An arginine on one of the target's helices gives this site its character. Its long, positively charged side chain invites an acidic partner, and a second arginine nearby on the same surface strengthens the invitation. The target is an AraC family transcriptional regulator from Flavobacteriales, possibly a single domain of it; proteins of this family typically bind DNA. The binder is an antibody Fv, numbered here straight along each chain. Everything said below about structure and binding was computed; none of it was measured in a laboratory.

Target: MHLTSKYLTTIIRKQTGKSILVWINEAVITQAKSLLKTTNLSVMEIADVLNFAESSLFCRFFKRYTSMTPSAYRGN

Starting binder: VH: EVKLEESGGGLVQPGGSMKLSCATSGFNFDNYWMDWVRQSPEKGLEWVAEILNKKNGSATYYAESVKGRFTISRDDSKRRVYLQMNTLRAEDTGIYYCTGYPDNYTYIAYWGQGTLVTVSA VL: DVVMTQTPLSLPVSLGNQASISCRSSQSLLTSDGNSSLHWYLQKPGQSPKLLIYKASNRASGVPDRFSGSGSGTDFTLKISRVEAEDLGVYFCSQWLEDPATFGSGTKLEIK

Structure prediction before any mutation:
Amino acid sequence: MHLTSKYLTTIIRKQTGKSILVWINEAVITQAKSLLKTTNLSVMEIADVLNFAESSLFCRFFKRYTSMTPSAYRGN
Amino acid sequence: EVKLEESGGGLVQPGGSMKLSCATSGFNFDNYWMDWVRQSPEKGLEWVAEILNKKNGSATYYAESVKGRFTISRDDSKRRVYLQMNTLRAEDTGIYYCTGYPDNYTYIAYWGQGTLVTVSA
Amino acid sequence: DVVMTQTPLSLPVSLGNQASISCRSSQSLLTSDGNSSLHWYLQKPGQSPKLLIYKASNRASGVPDRFSGSGSGTDFTLKISRVEAEDLGVYFCSQWLEDPATFGSGTKLEIK
């Protein structure tokens, strides 16, 4: 079940004061942190599970939101 | 003694092409993500493109205004970064800076001196 | 894109006085480690920008302690406690939490 990003942005902004992109990004980061700490999935497998087209996009995204690479985060 | 030196700018007509080059020294190039940022009176500072280091697949990212027209690349053996600019438009006029940061940073750390690109008939 | 709004655009100041520059982002720049993805650059006349402050409040190497950054989330301030002639130029705030990286329009610090 897929909703358009503009429709979701409207709903989330009304209820939280955040754009849909901010809200989605926070949820993805929470999921990524969980997968990194609680599973043995590779960074590539996590990127695939989270629907990133490439693992490098996931790594760049994760680093910007957390100030750490996925590998660094897992090893803490 | 970090050094970023851009070259290849100049005057070009709309629809033309130009290739910028950036020579780097004074840091471990293999650990750096490299970017181009441009500056114009109309739009101020505007990020243009990024290329990641080899251990991150040398992945490339582009501002929407330049996608399909510009190509960023790097030569790790020569420690150089390039920007191939095709189908140039008047709004591409500006000073182009080679920039970069270590892959554990999330902000631009170093800027070159810039090279002027003028797109005018 | 995240819009960065700087005020004032021009800031005349007497040497030795304090200067204060404001930057506001159109959305929160908080990262999950409690920092903010807000950076300050100084472009002196005839030069390229140089990093001044990173992550809202951290001075880059070689930056004097008369420069200080503060703020979190959406509202940020750069202060210069005693302006010197070498501090003149255009100050830019920047974010790179979201792509693309975006910059404020700049604040020109100049002698009154």

The arginine is R60, and its neighbor is R64. In the starting model, VH E50 and VL D99 both formed salt bridges with the pair, VH W33 packed against R60 and K63, and VL S32 and D33 hydrogen-bonded to Y65 and S67. This design was the first incumbent, and each variant was compared with the incumbent of its moment.

### Trial 1: VH E50W with VL W96D/L97V

E50, in CDR-H2, held the salt bridge with R60 and R64. In CDR-L3, W96 packed on R64 and L97 on Y65. All three were replaced together.

Record for VH E50W with VL W96D/L97V. Predicted outcome: loss of affinity. The incumbent stayed. The variant's own contacts could not be modelled reliably, but tryptophan has no charge to offer the arginines, which may have contributed.

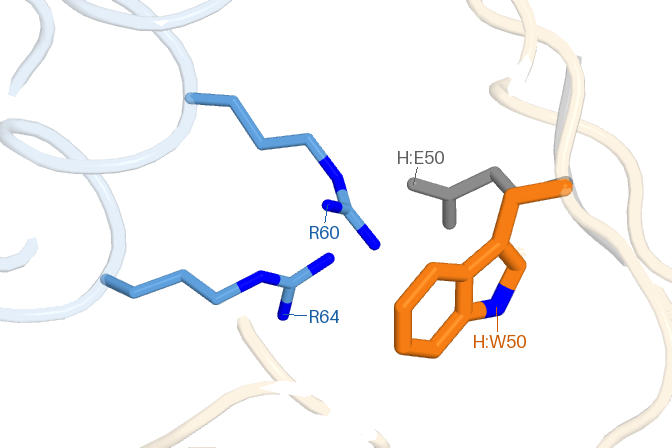
VH E50W laid onto the earlier design's pose, near target residues R60 and R64, with the old side chain gray, the new one orange and the target blue. The close-ups each come from a single predicted structure, whose polar contacts are dashed; the discussion ignores those that don't recur across predictions.

### Trial 2: VH Y105I with VL E98Y/D99G

Y105, in CDR-H3, hydrogen-bonded to K63 through its backbone. In CDR-L3, E98 hydrogen-bonded to N25 and Y65, while D99 formed a salt bridge with R60 and R64.

The VH Y105I with VL E98Y/D99G variant was scored, and the predicted verdict was detrimental, so the incumbent was kept. No trustworthy new contacts emerged. Glycine has no side chain with which to answer the arginines' charge, a plausible part of the loss.

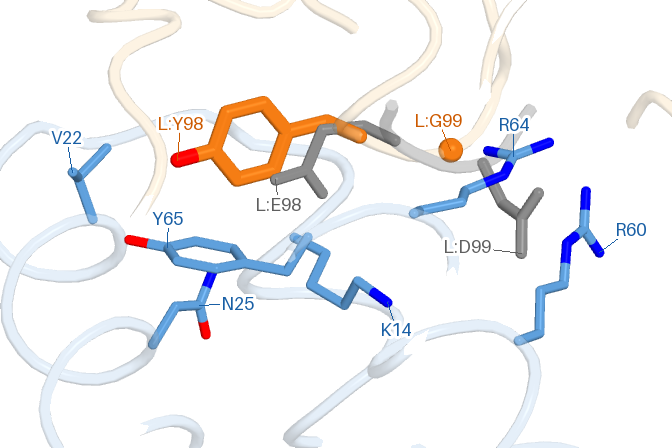
VL E98Y and D99G, near target residues N25, R60, R64 and Y65.

### Trial 3: VH Y101F with VL T31S

Y101, in CDR-H3, hydrogen-bonded to R64. T31, in CDR-L1, made only slight contact with R64, Y65 and S67.

With VH Y101F and VL T31S in place, the binder was predicted to underperform the incumbent, which remained. The new interface was not resolved with confidence. Phenylalanine lacks tyrosine's hydroxyl, so the hydrogen bond to R64 was probably lost.

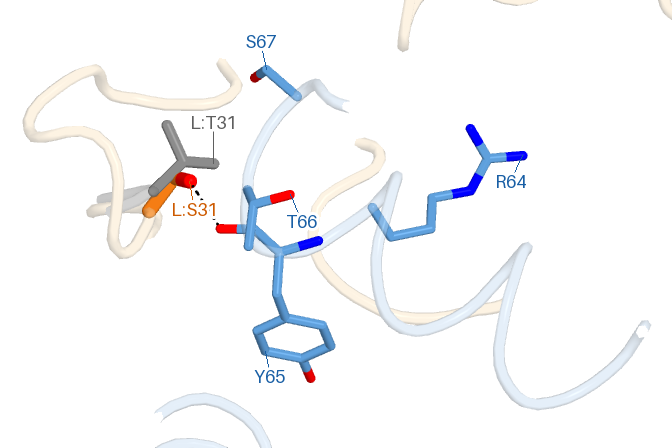
VL T31S, near target residues R64, Y65, T66 and S67.

### Trial 4: VH E50F with VL E98D

Here E50, the salt-bridge partner of R60 and R64, became phenylalanine. E98, hydrogen-bonded to N25 and Y65, became aspartate, which is equally charged but shorter.

Entry VH E50F with VL E98D, predicted effect: unfavorable for binding. The incumbent was unchanged. The model left the variant's contacts uncertain. As with tryptophan in trial 1, the acid at VH 50 gave way to an uncharged ring, which may explain some of the loss.

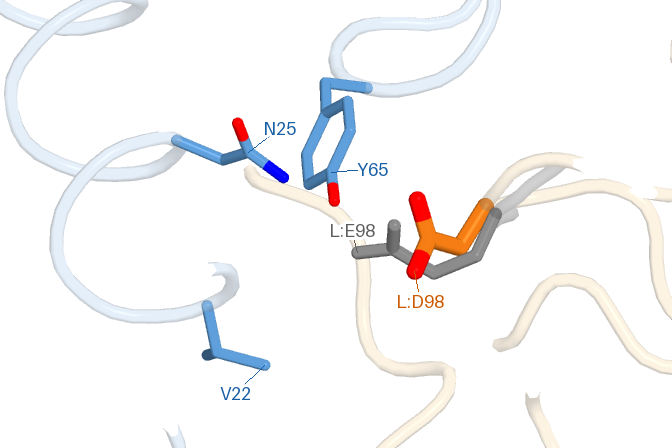
VL E98D laid onto the earlier design's pose, near target residues V22, N25 and Y65.

### Trial 5: VL S32V/K55F

S32, in CDR-L1, used its side chain to hydrogen-bond to K33 and to the backbone of Y65, and its own backbone bonded to that of Y65 as well. K55, in CDR-L2, made slight contact with S67.

The complex formed by the target and the binder bearing VL S32V/K55F was predicted to be looser than with the incumbent, so the incumbent stood. Its contacts could not be assigned. Valine's side chain cannot hydrogen-bond, a likely handicap at position 32.

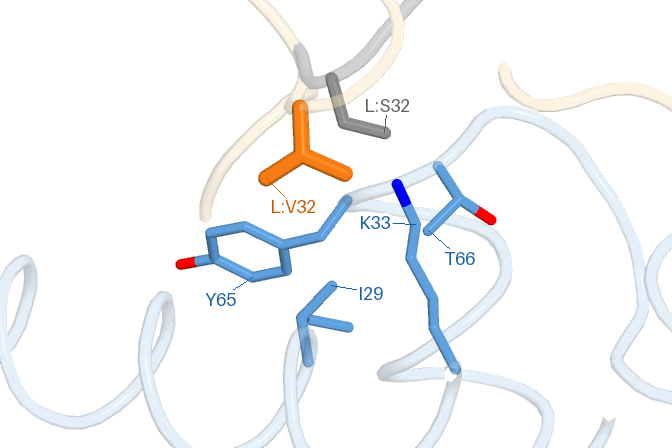
VL S32V, near target residues I29, K33, Y65 and T66.

### Trial 6: VL T31L/D33A

Both positions lie in CDR-L1. T31 touched R64, Y65 and S67 lightly; D33 hydrogen-bonded to S67.

Following VL T31L/D33A, the modelled complex showed impaired binding, and the incumbent was retained. There was no dependable picture of the new contacts. Alanine cannot replace aspartate's hydrogen bond to S67, which may have mattered.

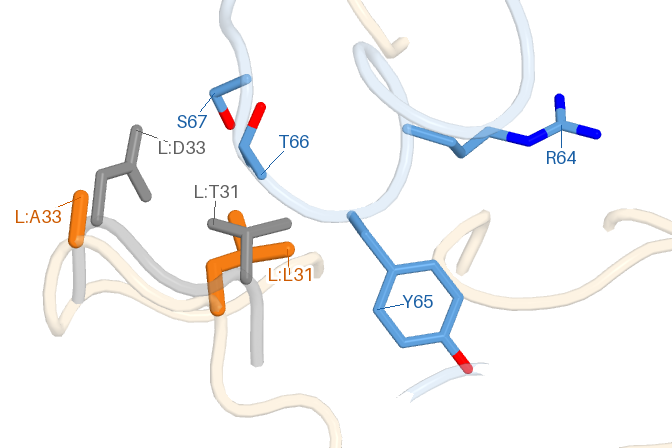
VL T31L and D33A, near target residues R64, Y65, T66 and S67.

### Trial 7: VH P102L with VL D33N/L97V

P102, in CDR-H3, sat lightly against K63. D33 hydrogen-bonded to S67, and L97 packed on Y65.

Record for VH P102L with VL D33N/L97V. Predicted outcome: loss of affinity. The incumbent held its place. Asparagine can still hydrogen-bond, and with no reliable model of the variant, the contacts do not show which change did the harm.

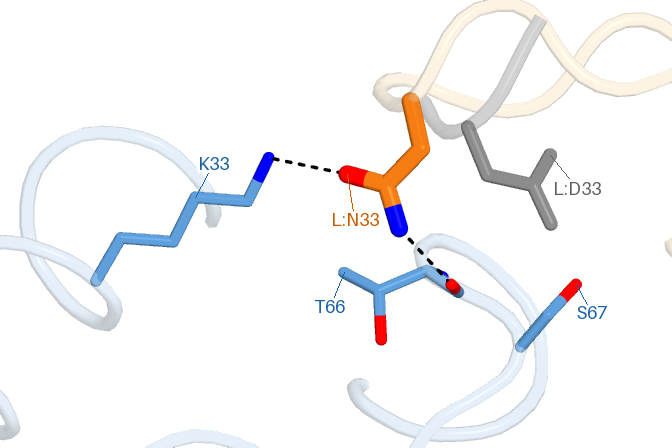
VL D33N, near target residues K33, T66 and S67.

### Trial 8: VH T106Q with VL D33L

T106, in CDR-H3, packed on K63. D33 was again the hydrogen-bonding partner of S67.

The VH T106Q with VL D33L variant was scored, and its predicted verdict was detrimental; the incumbent continued. The new contacts stayed unclear. Leucine is nonpolar and cannot hydrogen-bond to S67, so position 33 may account for part of the loss.

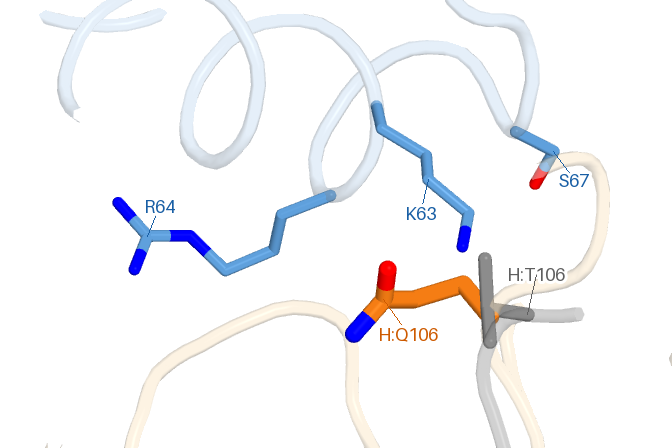
VH T106Q, near target residues K63, R64 and S67.

### Trial 9: VH L52F/D103N with VL D33T

L52, in CDR-H2, brushed R60. D103, in CDR-H3, hydrogen-bonded to K63 through its backbone, and D33 hydrogen-bonded to S67.

With VH L52F/D103N and VL D33T in place, the binder was predicted to underperform the incumbent, which was not replaced. The contacts offer no clear explanation: threonine can still hydrogen-bond, and D103 had engaged K63 through its backbone, not its side chain.

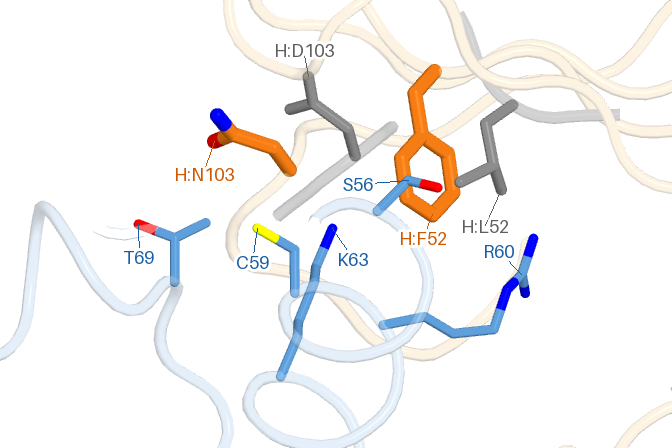
VH L52F and D103N, near target residues S56, C59, R60, K63 and T69.

### Trial 10: VL D33L/L97M/D99Y

D33 hydrogen-bonded to S67, L97 packed on Y65, and D99 formed a salt bridge with R60 and R64.

Entry VL D33L/L97M/D99Y, predicted effect: unfavorable for binding. The incumbent remained. No firm new contacts were found. Two acids had been replaced by uncharged residues, a reasonable suspect beside two arginines.

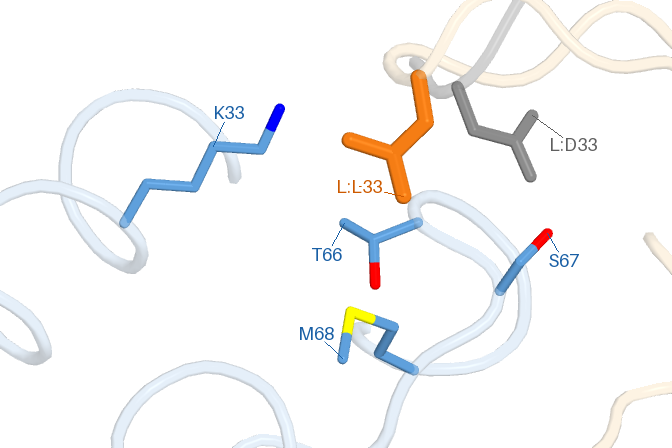
VL D33L, near target residues K33, T66, S67 and M68.

### Trial 11: VL L97K/E98G

These CDR-L3 neighbors had distinct roles: L97 packed on Y65, and E98 hydrogen-bonded to N25 and Y65.

The complex formed by the target and the binder bearing VL L97K/E98G was predicted to be tighter than with the incumbent, so this variant became the incumbent. K97 still packed on Y65, and G98 hydrogen-bonded to R64 through its backbone. T31 gained contacts with T66 and S67, while E50 and Y101 let go of R64 and S32 lost its backbone-to-backbone bond with Y65. These mixed changes do not plainly explain the gain.

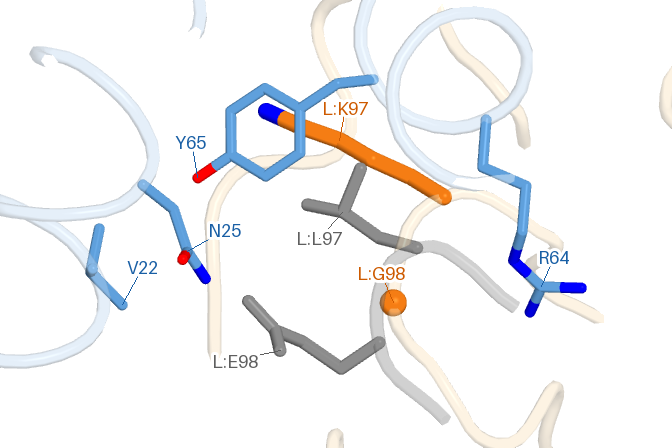
VL L97K and E98G, near target residues V22, N25, R64 and Y65.

### Trial 12: VH N56D/D103P/T106Q

N56, in CDR-H2, made slight contact with S56 and C59. D103 hydrogen-bonded to K63 through its backbone, and T106 packed on K63.

Following VH N56D/D103P/T106Q, the modelled complex showed improved binding, and the variant was carried forward. The whole pose shifted. D56 now packed on P70 and S71 and hydrogen-bonded to S71's side chain and backbone. P103 formed a backbone-to-backbone bond with T69, and Q106 hydrogen-bonded to S67 and to the backbones of K63 and R64. W33 reached C59 and T69. The added polar contacts may have helped, but the three substitutions cannot be credited separately.

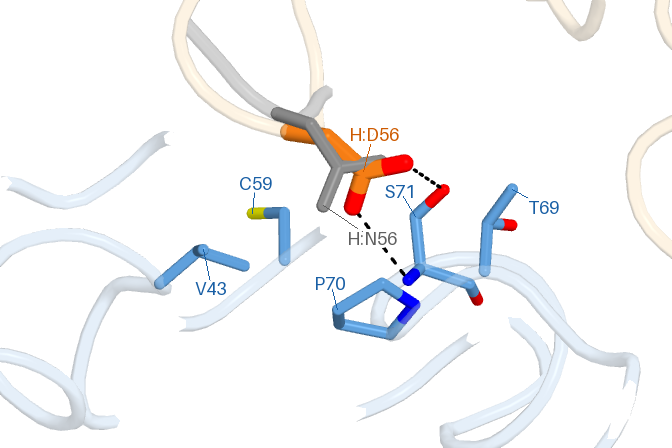
VH N56D, with the old binder laid onto the new pose, near target residues V43, C59, T69, P70 and S71.

### Trial 13: VH W33N/D56V/N104T

W33, in CDR-H1, packed on C59, R60, K63 and T69. D56 held S71 and packed on P70, while N104, in CDR-H3, only grazed K63, S67 and M68.

Record for VH W33N/D56V/N104T. Predicted outcome: a large loss of affinity. The incumbent was kept. The variant's contacts were not reliably modelled. Asparagine is far smaller than tryptophan and has no aromatic ring, so much of the central packing was probably lost.

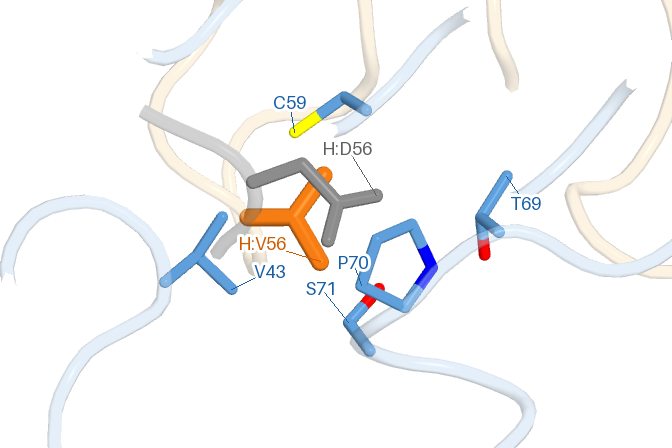
VH D56V laid onto the earlier design's pose, near target residues V43, C59, T69, P70 and S71.

### Trial 14: VH L52F/N53Y with VL S32A

L52 now packed on C59, and its CDR-H2 neighbor N53 lightly touched S71. S32 hydrogen-bonded to the backbone of Y65.

The VH L52F/N53Y with VL S32A variant was scored, and the predicted verdict was strongly detrimental, leaving the incumbent in place. New contacts remained unresolved. Two bulkier rings had entered CDR-H2, where space may have been limited.

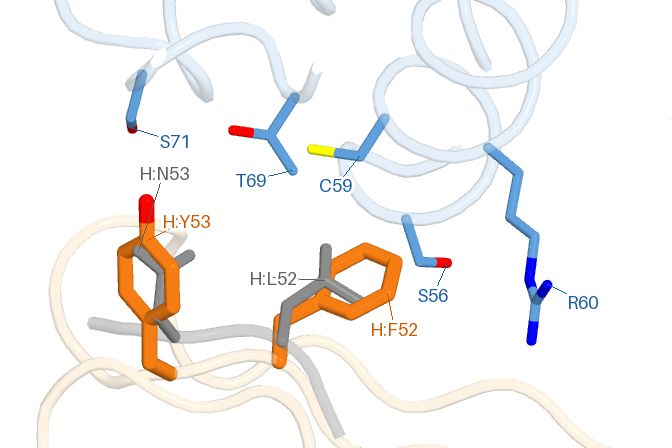
VH L52F and N53Y, near target residues S56, C59, R60, T69 and S71.

### Trial 15: VH D56L/Y101F with VL K97R

D56 hydrogen-bonded to S71 and packed on P70. Y101 packed on K63, and K97 hydrogen-bonded to R64 through its backbone.

With VH D56L/Y101F and VL K97R in place, the binder was predicted to underperform the incumbent by a wide margin, so the incumbent stayed. No credible new interface was available. Leucine cannot keep aspartate's hydrogen bonds to S71, a likely contributor.

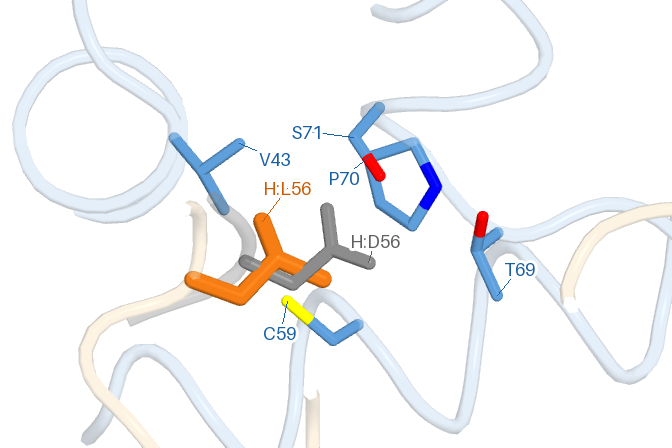
VH D56L laid onto the earlier design's pose, near target residues V43, C59, T69, P70 and S71.

### Trial 16: VH L52M/Y101Q/N104T

L52 packed on C59, Y101 packed on K63, and N104 made slight contact with K63, S67 and M68.

Entry VH L52M/Y101Q/N104T, predicted effect: favorable for binding. This variant became the incumbent. M52 packed on S56, C59 and R60, Q101 hydrogen-bonded to K63, and T104 touched the same residues as before. Q106 exchanged its backbone hydrogen bonds for packing on K63. Broader nonpolar contact at 52 and a polar one at 101 may explain the gain, though neither was tested alone.

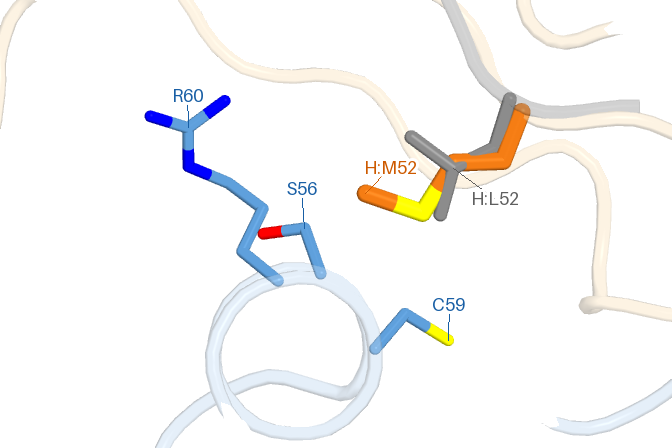
VH L52M, near target residues S56, C59 and R60.

### The final design

The variant from trial 16 was the overall best, predicted to bind far better than the starting design.

Final binder: VH: EVKLEESGGGLVQPGGSMKLSCATSGFNFDNYWMDWVRQSPEKGLEWVAEIMNKKDGSATYYAESVKGRFTISRDDSKRRVYLQMNTLRAEDTGIYYCTGQPPTYQYIAYWGQGTLVTVSA VL: DVVMTQTPLSLPVSLGNQASISCRSSQSLLTSDGNSSLHWYLQKPGQSPKLLIYKASNRASGVPDRFSGSGSGTDFTLKISRVEAEDLGVYFCSQWKGDPATFGSGTKLEIK

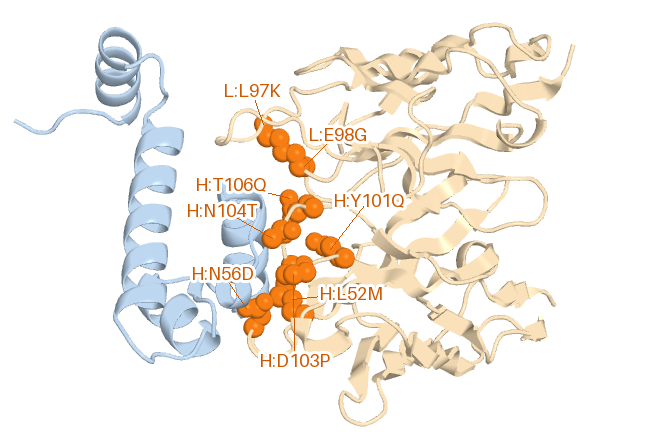
The whole final complex, with the target pale blue, the binder pale orange, and the side chains that differ from the start shown as orange spheres.

### What this target wants from a binder

The predictions favor acids facing the arginines. VH E50 and VL D99 both ended in salt bridges with R60, and every variant that replaced either with an uncharged residue scored worse, though always alongside other substitutions. VL D33, hydrogen-bonded to S67, is also best left alone: alanine, asparagine, leucine and threonine all appeared in losing variants. VL S32 calls for a small side chain that can hydrogen-bond to the backbone of Y65.

On the heavy chain, a large aromatic at 33 suits the surface formed by C59, R60, K63 and T69. Aspartate at 56 suits S71; valine and leucine there accompanied large predicted losses. Position 52 favored methionine over phenylalanine, and position 101 favored glutamine, which can hydrogen-bond to K63, over phenylalanine. Proline at 103 and glutamine at 106 arrived together in a winning variant, so their separate worth is unknown; the same glutamine had also appeared in a losing one. The lysine and glycine at VL 97 and 98 likewise succeeded only as a pair.

What to avoid, then, is stripping acids from around R60, putting nonpolar side chains where S67 or S71 offers a hydrogen bond, and crowding CDR-H2 with extra rings.